The nanobody covers a mixed surface on a CpXC domain-containing protein from Acidobacteriota. Strands present hydrophobic side chains bordered by arginines and aspartates, and short helices and loops complete the site.

Target sequence: MALDERDFFISRNDTRSDRLTCPRCKRVNEYQMRWVVRTRKDRIPPGADERDRALFAKLRDYMIRVDDSVTCKTCGKKFDIPSQHSLVFLQT

Starting nanobody: QVQLVESGGGLVQPGGSLRLSCAASGFTLSRYNMNWYRQVPGQGLEWVTSISKSGSTYYADSVKGRFTVSRDNPKSTVSLQMNSLKPEDTGVYYCMALQGGEDLEVHWGQGTQVTVSS

The two are predicted to dock like this:
């Protein structure tokens, strides 16, 4: 890989509310989450090698959550946000 | 320079097992959430499993109970134990490293082929 994956995208910030259940107190609270939306560029950047070109051809738009933990608004426990959906592919 | 290299793929009969390995270099593995994705020919990437930097594991419904992900931070490796393999598990398996924060990083491996066929 000659390029960084981020070189293939245009990025913008996005803030979304999410409701999370605290693993300690079981209370559901609403939290503001920071996301970045990444839109694939129309053309591969200069300096790409063969592996970069193969990857670029497969890439889709996605969004990625900046935050990976929160502090429970009720009991104060800091807990991890489940990471299984921290990168979400967007419909083209 | 960041690198992820998958290995352990191959041809196996239905019901068989394989163990995939992902070797990381050029970064501190303990700072990354690690993921496995797979690609079936003619389709996009499908999320399979994740293991967070704190060690929490998550699995797609289609692999729960059959696959086990693990990480060994000192050895800079992530492993995927695949048991009770089915033909629908056939695909190219990619390791992916994800770091949050302000500079958000996503790094993909090269892929390793898994073929489940009788």

At the start, the binder's CDR3 lies across the target's Val36, Ile64 and Val66, its CDR2 meets the target's Asp68, Asp80 and Pro82 to Gln84, and its framework closes around the target's Phe89. Numbering runs sequentially along each chain, with no antibody scheme, and all edits are to the binder. The structures and outcomes are computed, not measured in an assay.

## Design 1: V106I

With V106I in CDR3, computed binding goes down against the starting design. Valine rests on the target's Glu5 and Leu87. Isoleucine keeps Glu5 but trades Leu87 for Tyr62 and Ile64, so even one extra carbon seems to change how this residue sits.

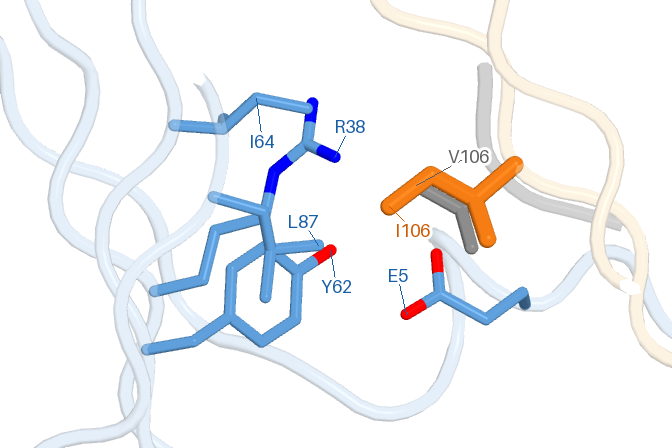
V106I beside target Glu5, Tyr62, Ile64 and Leu87, with the old side chain gray, the new one orange and the target's residues blue. In every panel, a dashed line is a polar contact in that particular model; the text follows the consensus of the predictions, so the two can differ.

## Design 2: L104E

The predicted effect of L104E, also in CDR3, is negative. Leucine covers the target's Val36, Ile64 and Val66 while its backbone hydrogen-bonds to Arg38. Glutamate keeps that bond but loses Ile64, and binder Gln110 picks up target Arg51. A carboxylate is probably costly to bury on such a greasy patch.

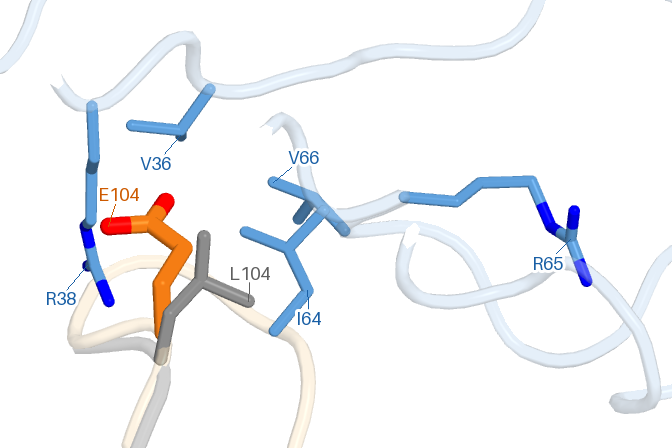
L104E with target Val36, Arg38, Ile64 and Val66.

## Design 3: V106P

V106P sends computed binding sharply down. Proline leaves the target's Glu5 and lies against Tyr62, Ile64 and Leu87. Binder Glu105 gains a salt bridge to target Arg6, but the Asp103 backbone lets go of that arginine, and binder Trp108 loses target Leu55. Proline's constrained backbone may be shifting this end of CDR3.

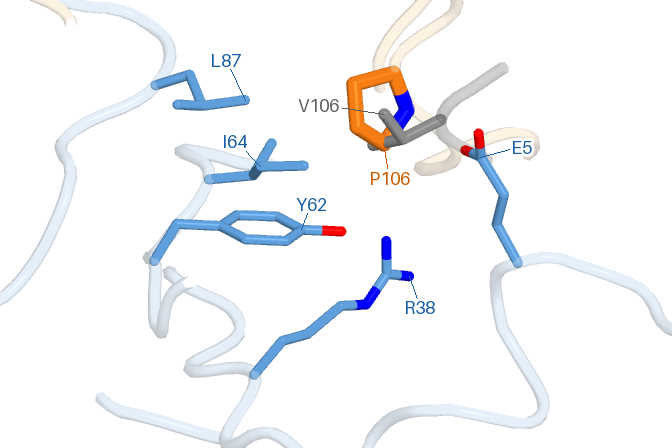
V106P with target Glu5, Tyr62, Ile64 and Leu87.

## Design 4: Y58S/V106H

For Y58S/V106H, the predicted effect is strongly negative. The edits remove the CDR2 tyrosine that lay on the target's Pro82, Ser83 and Gln84, and put a polar ring in place of the valine. The complex is not modelled reliably enough to read new contacts, and neither edit can be singled out.

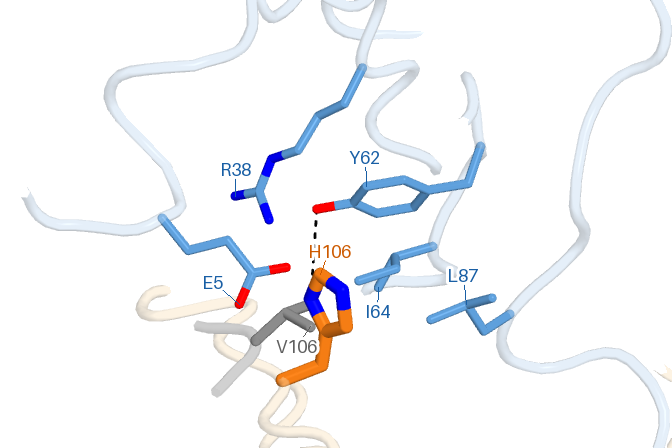
V106H with target Glu5, Tyr62, Ile64 and Leu87.

## Design 5: S52F/Y58T/L104Q

Computed binding goes down with S52F/Y58T/L104Q. Phe52 meets target Ser83 more fully than serine did, and Gln104 keeps the leucine's partners. Thr58, however, only grazes target Gln84, and binder Ser54 loses its hydrogen bond to target Asp80. Lost aromatic cover and a polar amide on a hydrophobic patch could both contribute.

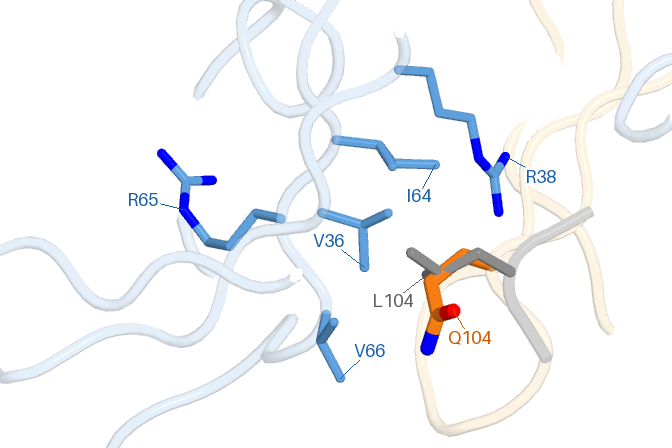
L104Q with target Val36, Arg38, Ile64 and Val66.

## Design 6: K53T/L104Y

K53T/L104Y has a negative predicted effect. Threonine cannot replace the salt bridge from binder Lys53 to target Asp68. Tyr104 still covers the hydrophobic patch and leans on target Arg38, but its backbone bond to that arginine goes, as does the one from binder Asp103 to target Arg6. Either edit could be responsible.

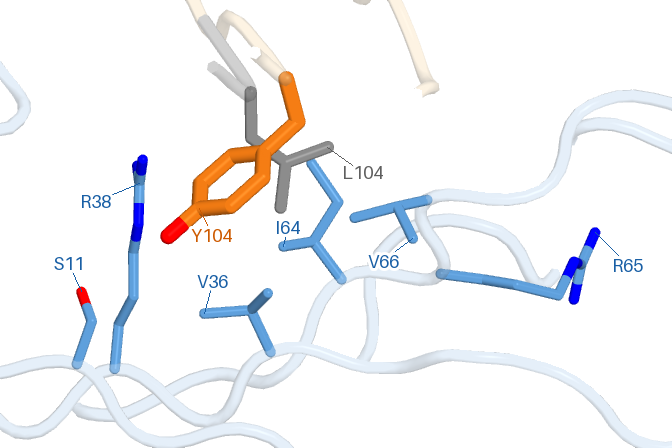
L104Y with target Val36, Arg38, Ile64 and Val66.

## Design 7: S54R/G100A/E105R

With S54R/G100A/E105R, computed binding goes up, making this the best design so far. Arg54 turns a hydrogen bond to target Asp80 into a salt bridge, despite the nearby target Lys78. Ala100 sits against target Asp68, where glycine only brushed Val66. Arg105 pairs with target Asp4 and lies along the like-charged Arg6.

The backbone bonds from binder residues 103 and 104 are lost, though Asp103 holds target Arg6 by a salt bridge. Better charge pairing is a plausible explanation, but the credit belongs to the edits as a set. All three are carried forward.

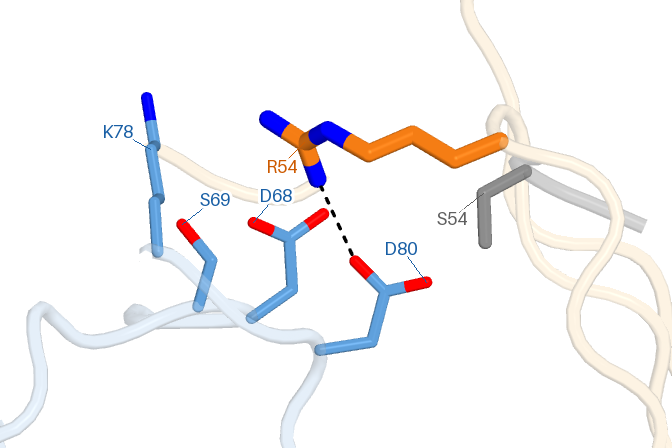
S54R with target Asp68, Lys78 and Asp80.

## Design 8: R54K/E102R/D103Q

R54K/E102R/D103Q leaves computed binding essentially unchanged and is not kept. Lys54 preserves the salt bridge to target Asp80 and no longer crowds Lys78. Arg102 and Gln103 give up salt bridges to target Arg34 and Arg6, and binder Leu104 loses target Val66. Those bridges may be worth little, or the edits may offset one another.

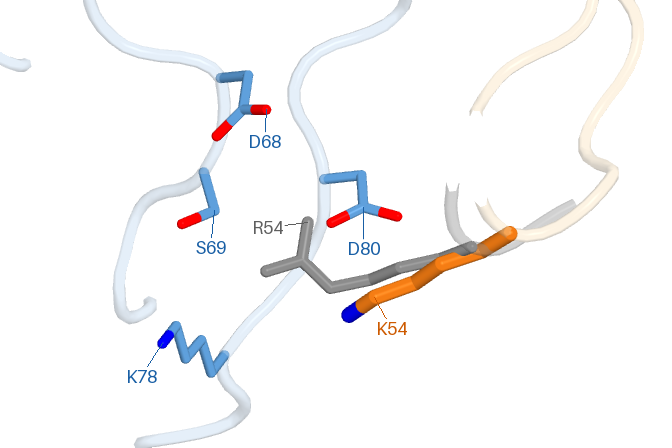
R54K with target Asp68, Lys78 and Asp80.

## Design 9: V106L

The predicted effect is negative for V106L. Leucine leaves the target's Glu5 for Tyr62, Ile64 and Leu87, while the binder's Tyr37 and Trp108 lose target Phe89 and Leu55, respectively. The larger side chain appears to gain local packing at the framework's expense.

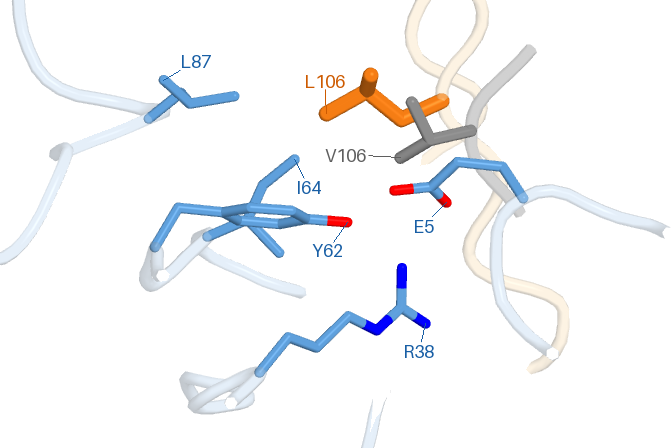
V106L with target Glu5, Tyr62, Ile64 and Leu87.

## Design 10: L104M/V106A

Computed binding goes down steeply with L104M/V106A. Met104 regains the backbone bond to target Arg38 but loses Val36, and Ala106 hardly reaches Glu5. Binder Asp103 recovers its backbone bond to target Arg6, while Tyr58 slips off target Ser83. Thinner packing at both edited sites may outweigh the restored hydrogen bonds.

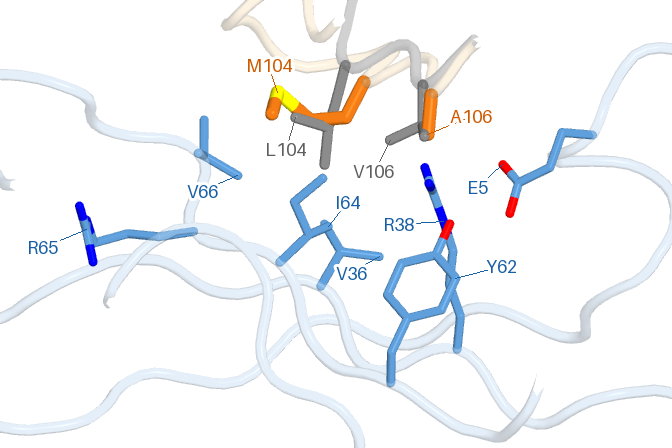
L104M/V106A with target Glu5, Val36, Arg38, Ile64 and Val66.

## Design 11: D103N

D103N has a positive predicted effect and joins the best design so far. Aspartate formed a salt bridge with target Arg6, whereas asparagine has no stable partner, so the contacts do not explain the gain. Perhaps the neutral amide is cheaper to hold near the interface.

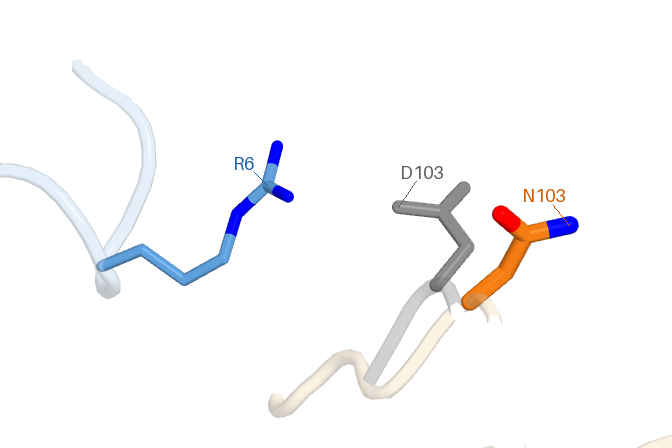
D103N with target Arg6.

## Design 12: N33S/Y58W/L104P

With N33S/Y58W/L104P, the predicted effect is negative. Ser33 in CDR1 loses the asparagine's hydrogen bond to target Asp68, although binder Arg54 now pairs with that residue. Trp58 shifts from target Pro82 and Ser83 to Asp80, Ile81 and Pro82. Pro104 gives up target Val66 but gains packing and a backbone bond at Arg38.

Further away, the binder's Tyr37, Tyr94 and Val106 lose target Phe89, Lys58 and Glu5, respectively. This suggests a wider shift that cannot be assigned to one edit.

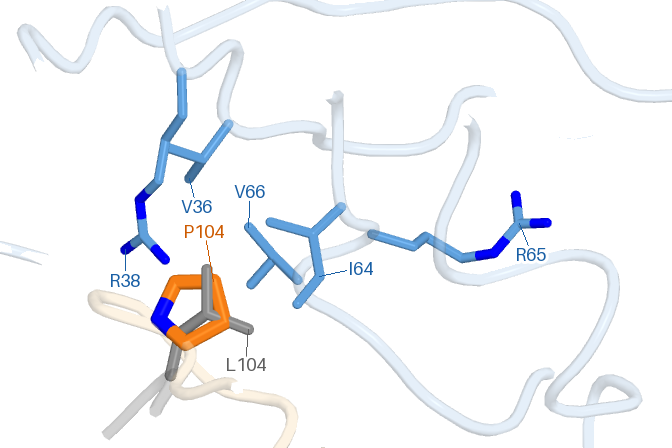
L104P with target Val36, Arg38, Ile64 and Val66.

## Design 13: K53R/Y58W

K53R/Y58W brings computed binding down. Arg53 keeps the salt bridge to target Asp68, and Trp58 spreads from target Asp80 to Ser83. Despite some new contacts elsewhere, binder Tyr37, Tyr94 and Val106 lose the same partners as in design 12. The shared tryptophan may be tilting the binder, though it is not tested alone.

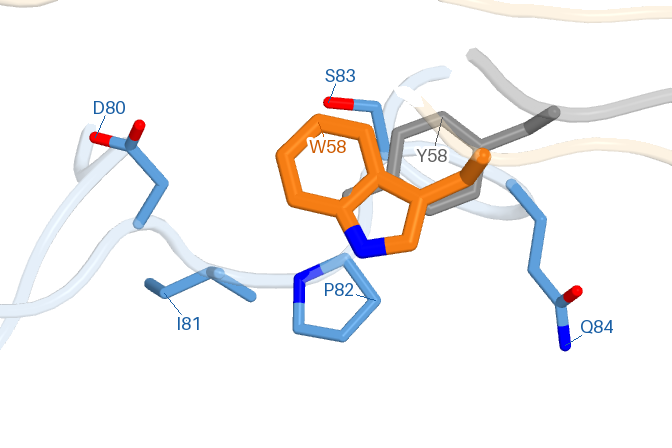
Y58W with target Asp80, Ile81, Pro82, Ser83 and Gln84.

## Design 14: L98M/L104P

Computed binding goes up with L98M/L104P, and both edits enter the best design so far. Leu98 reached only target Ile64, while the longer, flexible methionine also meets Ser83, Ser86 and Leu87. Pro104 holds target Val36 and Ile64, drops Val66 and restores the backbone bond to Arg38.

Binder Asn103 now engages target Arg6, and Asn35 bonds to target Ser83, while Asn33 and Tyr94 lose their target partners. Methionine may fill a gap as proline steadies the loop. Proline also appeared in design 12, so its value either depends on its companions or is secondary to the methionine's.

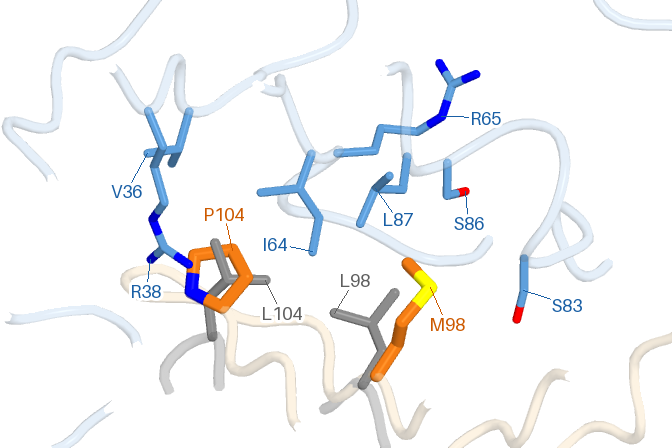
L98M/L104P with target Val36, Arg38, Ile64, Ser83, Ser86 and Leu87.

## Design 15: E102T/P104H

E102T/P104H has a large negative predicted effect. Thr102 loses the salt bridge to target Arg34 and only skims Val66. His104 keeps the backbone bond to target Arg38 but comes off Val36 and Ile64, and binder Asn103 loses its packing on target Arg6 and a hydrogen bond to Arg38. Since design 8 tolerated losing the Arg34 bridge, the uncovered hydrophobic patch is the likelier cause.

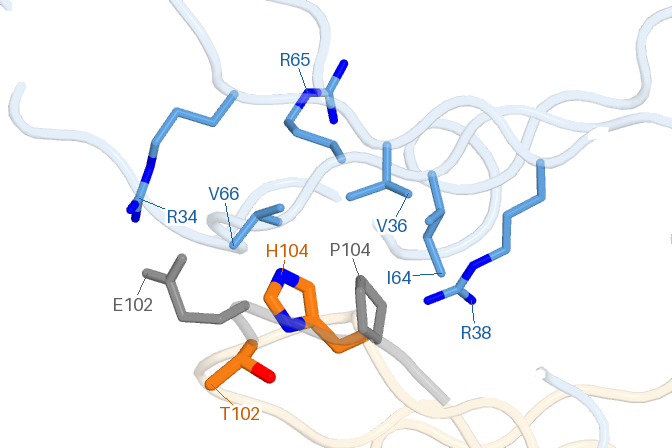
E102T/P104H with target Arg34, Val36, Arg38, Ile64 and Val66.

## Design 16: Y58L/V106I

For Y58L/V106I, computed binding goes down. Leu58 keeps target Pro82 but loses Gln84. Val106 by now rests on target Tyr62, and isoleucine adds Ile64 and Leu87, while binder Met98 loses target Ser86 and Arg105 regains target Asp4. The isoleucine may crowd the methionine, and the missing tyrosine ring may also matter.

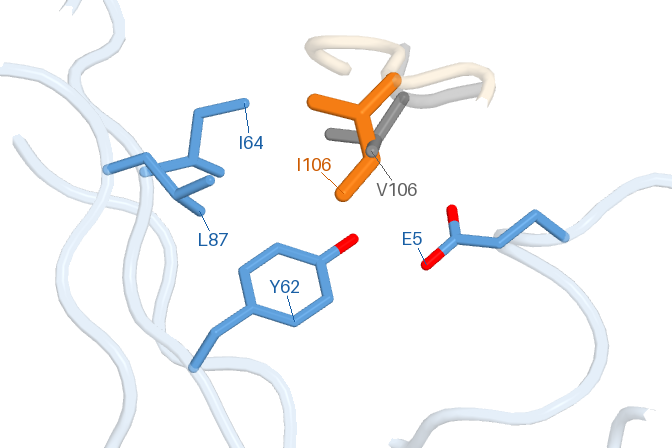
V106I with target Glu5, Tyr62, Ile64 and Leu87.

## Design 17: R105W

The predicted effect of R105W is negative. Tryptophan still lies against target Arg6 and removes the like-charge pairing, so the contacts offer no clear reason. Arginine's ability to reach target Asp4, seen in some of the models, may count.

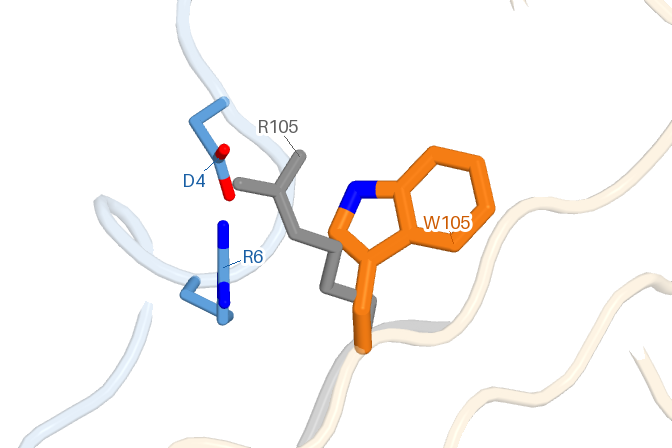
R105W with target Asp4 and Arg6.

## What this target wants

The best overall is design 14, carrying S54R/L98M/G100A/D103N/L104P/E105R. Its computed binding is far above that of the start, and its interface is predicted with confidence.

Final nanobody: QVQLVESGGGLVQPGGSLRLSCAASGFTLSRYNMNWYRQVPGQGLEWVTSISKRGSTYYADSVKGRFTVSRDNPKSTVSLQMNSLKPEDTGVYYCMAMQAGENPRVHWGQGTQVTVSS

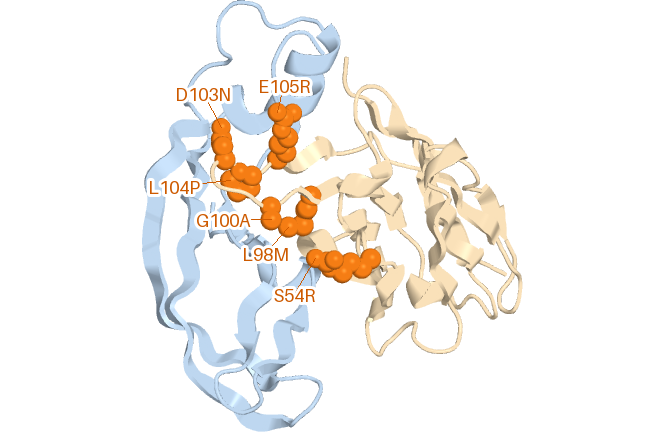
The final complex, with the target pale blue, the binder pale orange and the side chains that differ from the start as orange spheres.

The predictions favor nonpolar cover for the target's Val36, Ile64 and Leu87, supplied by binder Met98 and Pro104, with the backbone at 104 bonding to target Arg38. At binder position 106 they favor valine: every design with a larger, smaller or cyclic replacement fares worse. Around this core, they favor neutral asparagine at 103 and arginine over tryptophan at 105, both beside target Arg6, with alanine at 100 against target Asp68.

In CDR2, the modelled interface uses positive side chains at 53 and 54 for target Asp68 and Asp80, and tyrosine at 58 over target Pro82 and Gln84. No design replacing that tyrosine improves, though each carries other edits. In the framework, Leu45 and Trp108 cover target Phe89, and Trp47 meets target Gln84.

The predictions argue against a charged or polar side chain at 104, against resizing 106, and against judging an edit by its local contacts alone, since extra packing in one place often comes with losses elsewhere.